Nanobody mutations against a DUF2795 protein

A methionine, flexible and greasy, sits in a helix at the site examined here, among charged and small polar residues. It belongs to the target, a DUF2795 domain-containing protein from Cupriavidus, whose sequence below may cover just one domain. The binder is a 119-residue nanobody.

Target: MADSKPQAPSGSPDPTALQKALKGLDYPATRGALISTARDNHADDHIINALMRIPEQNYEGFTQVSEAVAAHQGDPAR

Starting nanobody: QVKLEESGGGLVQAGRSLRLSCAASEHLSNFFEVGWFRQAPGKERESVAVILWDFDDTSYADSVKGRFTISRDNAKKTLYLQMNSLKPEDTAVYYCAALRRGISAKFSWGQGTQVTVSS

Predicted starting complex, target first:
Amino acid sequence: MADSKPQAPSGSPDPTALQKALKGLDYPATRGALISTARDNHADDHIINALMRIPEQNYEGFTQVSEAVAAHQGDPAR
Amino acid sequence: QVKLEESGGGLVQAGRSLRLSCAASEHLSNFFEVGWFRQAPGKERESVAVILWDFDDTSYADSVKGRFTISRDNAKKTLYLQMNSLKPEDTAVYYCAALRRGISAKFSWGQGTQVTVSS
Repeated sequence: MADSKPQAPSGSPDPTALQKALKGLDYPATRGALISTARDNHADDHIINALMRIPEQNYEGFTQVSEAVAAHQGDPAR
Repeated sequence: QVKLEESGGGLVQAGRSLRLSCAASEHLSNFFEVGWFRQAPGKERESVAVILWDFDDTSYADSVKGRFTISRDNAKKTLYLQMNSLKPEDTAVYYCAALRRGISAKFSWGQGTQVTVSS
């Protein structure tokens, strides 16, 4: 039974994994603070790369981060 | 705690240039992010130009792209902002800021330097 379910190749990180990657962060936060925190929480490169793509601005909370990550996936290539 | 001291602000006419300097009390490579931020009256502080050190990545706010250039002199522990083609909309207090690596890290901020661009 070789039933690894195909993941959508959207490039969008799992929101639960993103939230775990940002554990301990105080908001508001800059893009750099998000990335620094994610690295210290040992987030994988997929999450780090997704955070590199979001706009340079103040993020007021996780919801805004998650929405920005989803909106700025880079190549949505199929 | 790092000390950050901005200089170079002032009153300039629109279309002219100004260069800001930020002297740091330690090497800029000690930080994850260094950069320039600004706050105009009645507005939230916004990033202007930042360097993410570990990624060798430089980012600019859209409103300053092509006009402003961030640079550094690592030997002098100094960060620069070259501001060309200044507009009245660039009027703000400009801050140098640095963020250490780590989950608990917080920005250290300079005192700010006023830039006023007149018509």

That methionine is the target's Met52. Numbering runs sequentially along each chain and follows no antibody scheme. All structures here are computed, and every effect on binding is estimated from those models rather than measured. Each step mutates the current lead, the best design so far. At first this is the starting nanobody, which has no reliable modelled position on the target.

1. Q: What happens with L52K in CDR2 and L99Y in CDR3? A: The pair ranks worse than the starting design. One binder leucine becomes a charged lysine and the other a bulkier aromatic. Neither design settles convincingly on the target, so there are no contacts to compare, and the two mutations cannot be judged separately.

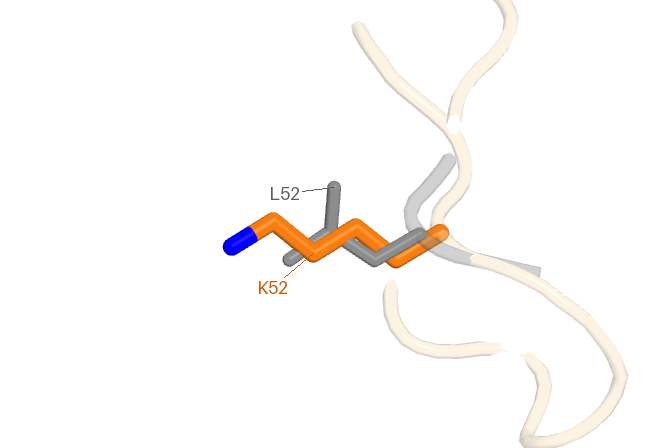
L52K with the old binder laid onto the new pose, the old side chain gray and the new one orange; target residues, blue in the close-ups, are too distant to be drawn here. These views use one predicted model apiece and draw its polar contacts as dashes; only those that persist from model to model count as bonds in the text.

2. Q: How do V50G and D54L, both in CDR2, compare with the start? A: Predicted affinity is lower. The binder gives up its side chain at position 50 and trades a negative charge for a hydrophobic group at 54. Its placement remains uncertain, leaving the cause open.

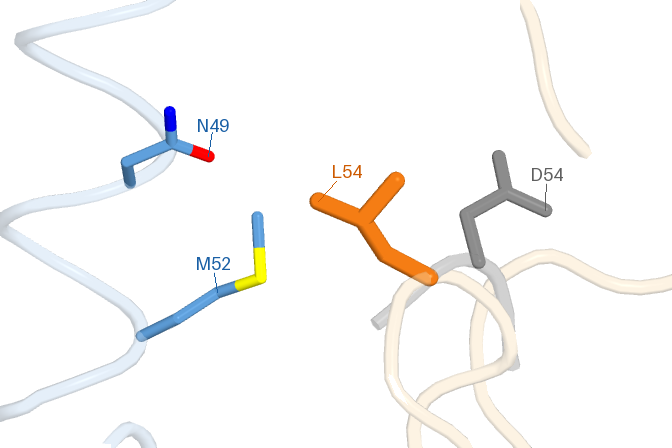
D54L beside target Asn49 and Met52, with the old binder laid onto the new pose.

3. Q: What is the effect of F32E in CDR1? A: It is predicted to be deleterious. Glutamate puts a charge where the binder had an aromatic ring. Losing hydrophobic surface may be the cost, but without a dependable pose for either design, this is only an inference.

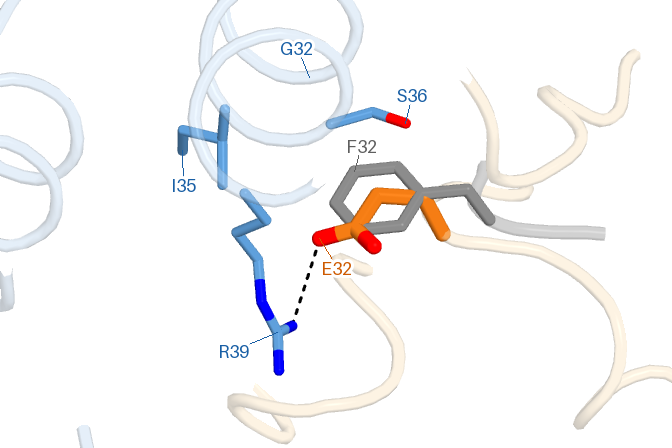
F32E with target Gly32, Ile35, Ser36 and Arg39.

4. Q: How does D54I fare in CDR2? A: This variant ranks worse. Isoleucine replaces the binder's small, acidic Asp54 with a branched hydrocarbon. The mutation stands alone, so the decline belongs to this position, although the models supply no trustworthy contacts to explain it.

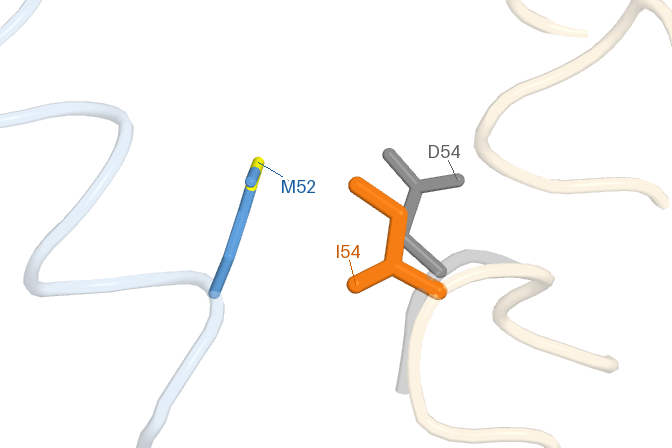
D54I near target Met52, with the old binder laid onto the new pose.

5. Q: What about D54Q at the same position? A: Predicted affinity is lower than for the starting design, which remains the current lead. Glutamine can form hydrogen bonds but, like leucine and isoleucine, lacks aspartate's charge. That hints at a role for the acid, though the binding geometry is still unresolved.

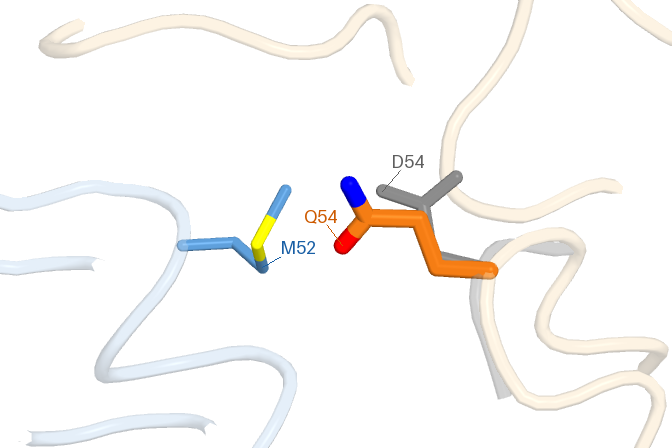
D54Q near target Met52, with the old binder laid onto the new pose.

6. Q: What does V50H do in CDR2? A: It ranks better and becomes the current lead. With valine the nanobody has no well-defined placement, whereas with histidine it does, and binder His50 lies against Glu56 in a target loop. A polar ring plausibly suits this acidic neighbour better than a short hydrocarbon, although the modelled contact is packing rather than a salt bridge.

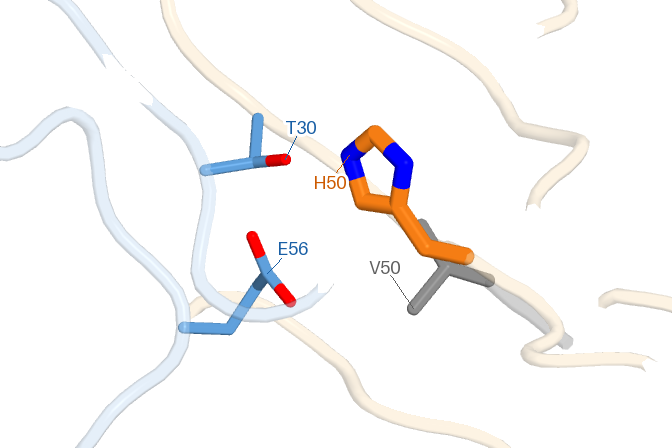
V50H with target Thr30 and Glu56.

7. Q: What follows from H50V in CDR2 together with I103T in CDR3? A: The combination is predicted to be deleterious. In the current lead, binder His50 meets target Glu56, while binder Ile103 rests against target Asp40 and hydrogen-bonds to it through the backbone. The variant loses its defined pose. Restoring valine undoes step 6 and could account for this alone, so the effect of the smaller, more polar threonine is unknown.

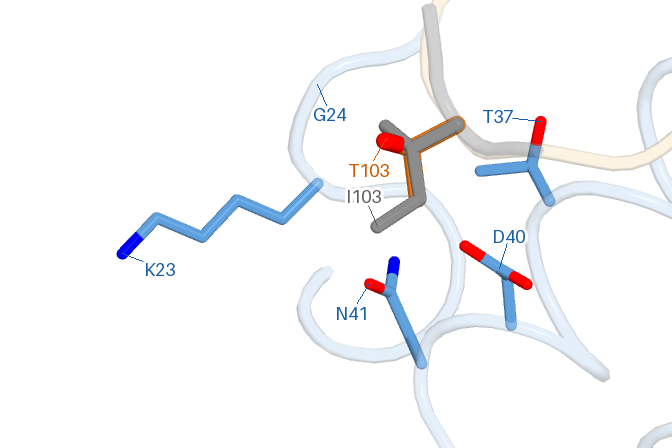
I103T with target Lys23, Gly24, Thr37, Asp40 and Asn41.

8. Q: How does the design respond to F32T in CDR1 and S59K in CDR2? A: Predicted affinity is lower. Binder Phe32 covers a helical face formed by target Gly32, Ile35, Ser36 and Arg39, and binder Ser59 touches and hydrogen-bonds to target Glu56. After the mutations, the nanobody cannot be placed reliably. Threonine may be too small to cover the helix, and lysine may be too long for serine's spot despite its complementary charge. Either could be responsible.

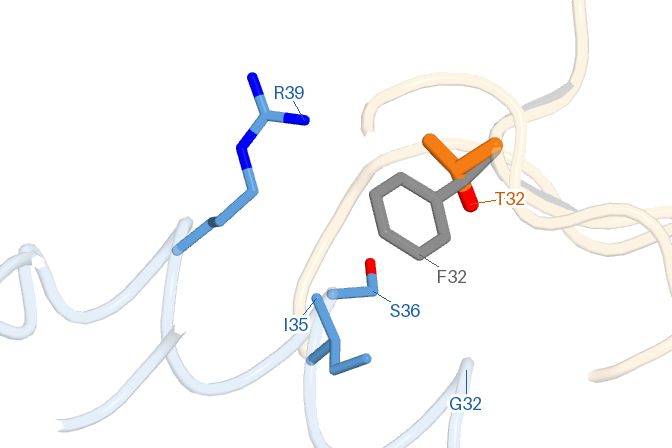
F32T with target Gly32, Ile35, Ser36 and Arg39, the variant laid onto the earlier design's pose.

9. Q: Where do D57Y in CDR2 and A105G in CDR3 leave the design? A: It ranks far worse. Binder Asp57 forms a salt bridge with target Arg31 and leans on target Met52, while binder Ala105 has no consistent partner on the target. The variant has no credible pose. Losing the charge pair is the more obvious suspect, but glycine could also loosen CDR3, and this step does not separate the two.

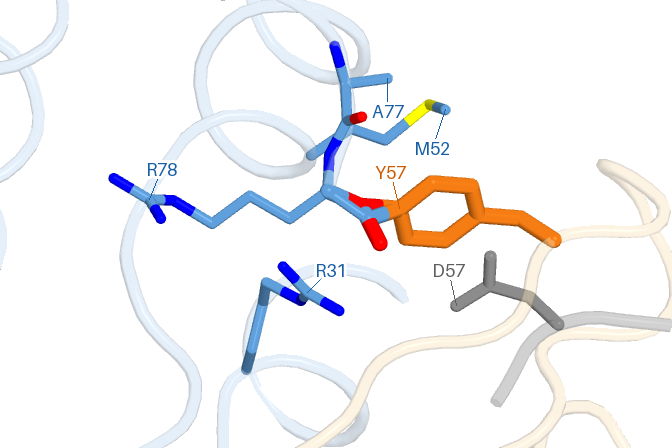
D57Y with target Arg31, Met52, Ala77 and Arg78.

10. Q: What comes of F55Y and T58I in CDR2? A: The pair is predicted to be beneficial, and both mutations enter the current lead. Binder Tyr55 keeps phenylalanine's contacts with target Ile35, Arg39, Ile48 and Met52, a largely hydrophobic patch suited to a ring. Binder Thr58 grazes target Arg31 and Arg78, and its replacement grazes only Arg78. Elsewhere, the backbone of binder Gly102 gains a hydrogen bond to target Ser36, while binder Arg45 and Ser47 lose theirs to target Asn58. This suggests a small shift in seating, with neither mutation clearly earning the credit.

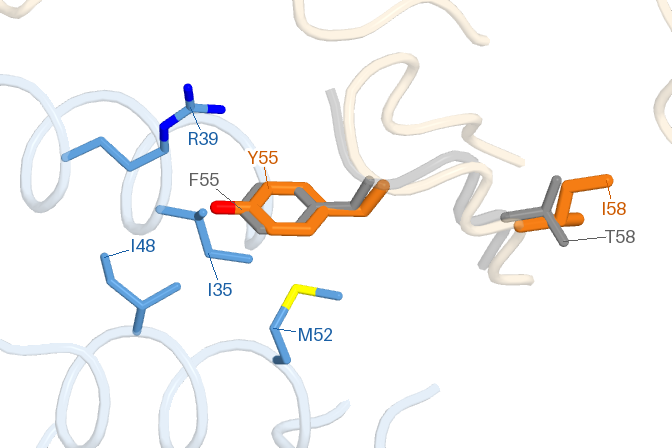
F55Y and T58I, with target Ile35, Arg39, Ile48 and Met52.

11. Q: What is the result of E33L in CDR1 with Y55Q in CDR2? A: Predicted affinity is far lower. Binder Glu33 hydrogen-bonds to target Thr30, albeit near the like charge of target Glu56, and binder Tyr55 covers the patch around target Ile35 and Met52. With both replaced, the pose becomes uncertain. Leucine removes the possible repulsion but cannot make the side-chain hydrogen bond, and glutamine offers little hydrophobic surface. Either loss, or both, may matter.

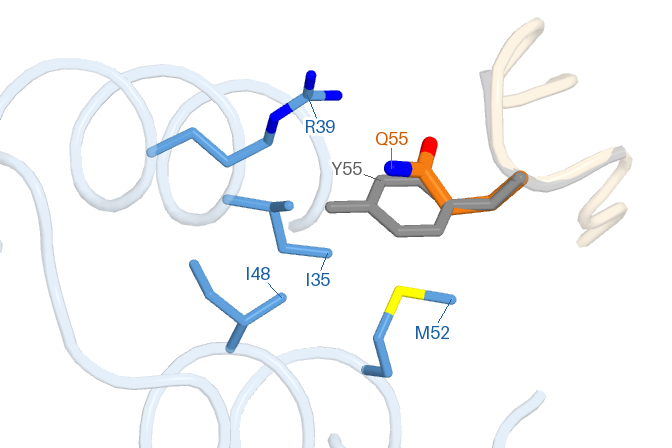
Y55Q with target Ile35, Arg39, Ile48 and Met52, the variant laid onto the earlier design's pose.

12. Q: How does R101K in CDR3 compare? A: It is predicted to be neutral, and the current lead keeps its arginine. Binder Arg101 only brushes target Ser36, while lysine sits near the similarly charged target Arg39. Neither makes a substantial favorable contact, which may be why exchanging one long cation for another matters so little.

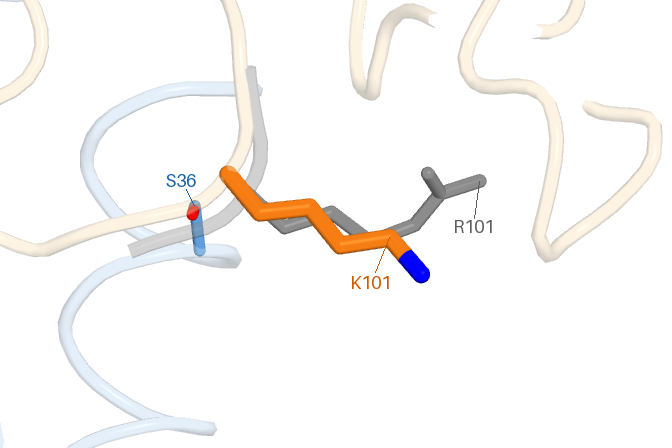
R101K with target Ser36.

13. Q: What does Y55L do in CDR2? A: The variant ranks worse. Tyrosine spans target Ile35, Arg39, Ile48 and Met52, but leucine reaches only Met52. Binder Gly102 also loses its backbone hydrogen bond to target Ser36. New contacts do not compensate: binder Ser47 meets target Gln57, and binder Ser104 hydrogen-bonds to the backbone of target Gly24. Taken with the phenylalanine and glutamine variants, this suggests that the patch needs a broad ring as well as hydrophobicity.

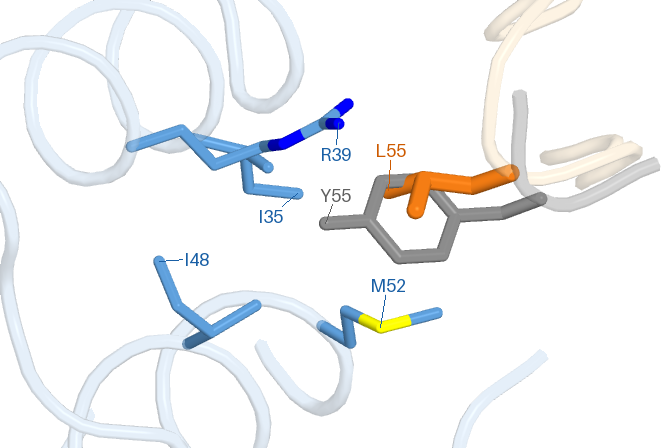
Y55L with target Ile35, Arg39, Ile48 and Met52.

14. Q: What happens with W53I in CDR2? A: Predicted affinity is far higher, and the mutation joins the current lead. Neither tryptophan nor isoleucine makes lasting contact with the target, and the contact gained is elsewhere, between binder Glu33 and target Gly32. That hardly explains so large a change. The smaller side chain may let CDR1 and CDR2 settle more comfortably against the helix, but this is conjecture.

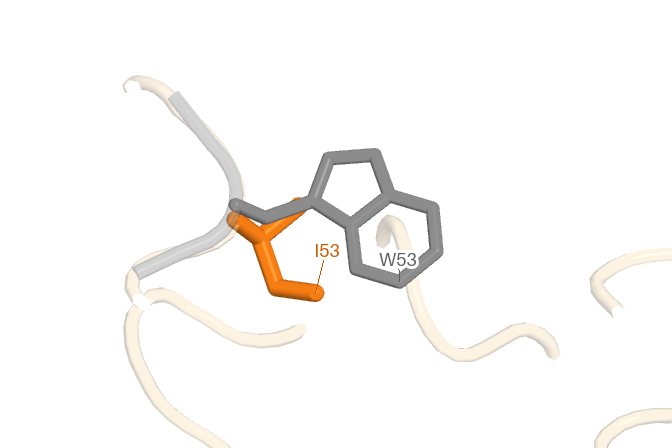
W53I, with no target residue near enough to be drawn.

15. Q: What is the effect of G102E in CDR3? A: It is predicted to be deleterious. Binder Gly102 hydrogen-bonds through its backbone to target Ser36, whereas glutamate loses that bond and only skims target Asp40. The neighbouring binder Ile103 also loses contact with target Thr37. Glycine probably lets the loop approach the helix closely, and a long acidic side chain near an aspartate may hold it away.

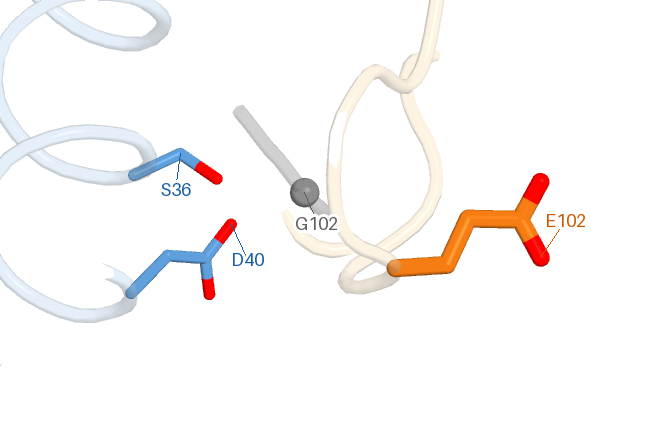
G102E with target Ser36 and Asp40.

16. Q: How does D54G fare in CDR2? A: It ranks worse. Binder Asp54 forms a salt bridge with target Arg39, and glycine has no persistent target contact. Binder Tyr55 gains a hydrogen bond to Arg39, and binder Arg101 pairs with target Asp40 while drawing near Arg39's positive charge. Meanwhile, binder Glu33 and Leu52 lose contact with target Gly32. Every replacement tried at position 54 removes the negative charge and ranks lower, which fits a useful salt bridge, although the earlier variants lack reliable poses.

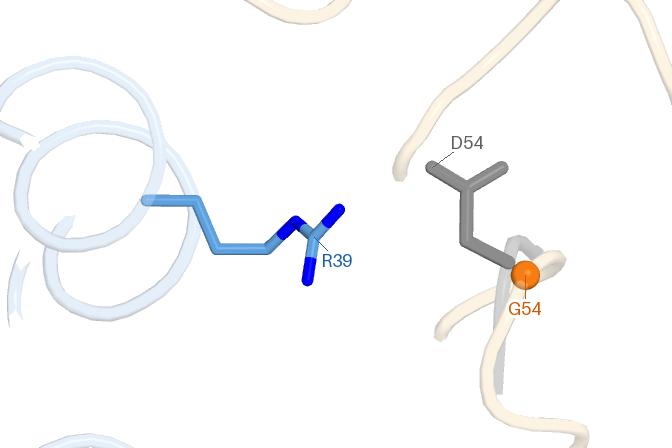
D54G with target Arg39.

The best design overall is the one from step 14, carrying V50H, W53I, F55Y and T58I. It ranks far better than the start, and its interface is predicted with confidence.

Final nanobody: QVKLEESGGGLVQAGRSLRLSCAASEHLSNFFEVGWFRQAPGKERESVAHILIDYDDISYADSVKGRFTISRDNAKKTLYLQMNSLKPEDTAVYYCAALRRGISAKFSWGQGTQVTVSS

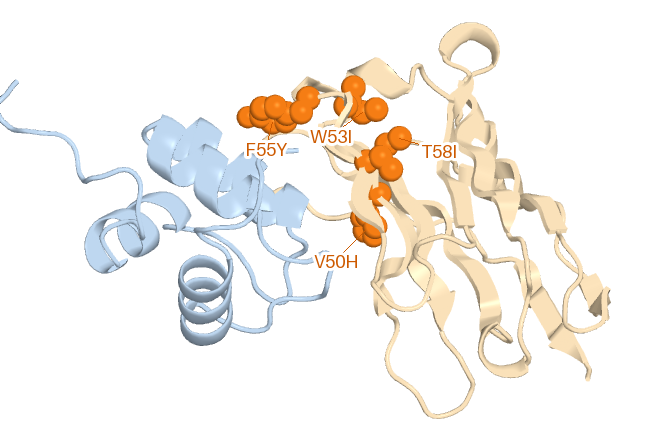
The whole final complex, with the target pale blue, the binder pale orange and the side chains that differ from the start as orange spheres.

What does this target want from a binder? The predictions favor aromatic rings against its helical surface: binder Phe32 over target Gly32, Ile35, Ser36 and Arg39, and binder Tyr55 against target Ile35, Arg39 and Met52. They also favor acids facing its arginines, with binder Asp54 paired to Arg39 and Asp57 to Arg31. The evidence for Asp57 is less direct, since it is changed only in a pair.

Around target Glu56, the models favor histidine at binder position 50. They also place Ser59 there, hydrogen-bonding to target Glu56 and Arg31, with binder Glu33 bonding to target Thr30 nearby, though neither is tested alone. In CDR3, glycine at 102 allows a backbone bond to target Ser36, beside the hydrophobic Ile103, which lies against target Gly24, Thr37 and Asp40. Away from direct contact, isoleucine is strongly preferred to tryptophan at binder position 53, while 101 accepts arginine or lysine.

The predictions argue against removing the binder's charge at 54, replacing its rings at 32 or 55 with nonaromatic side chains, returning to valine at 50 or tryptophan at 53, and putting glutamate at 102.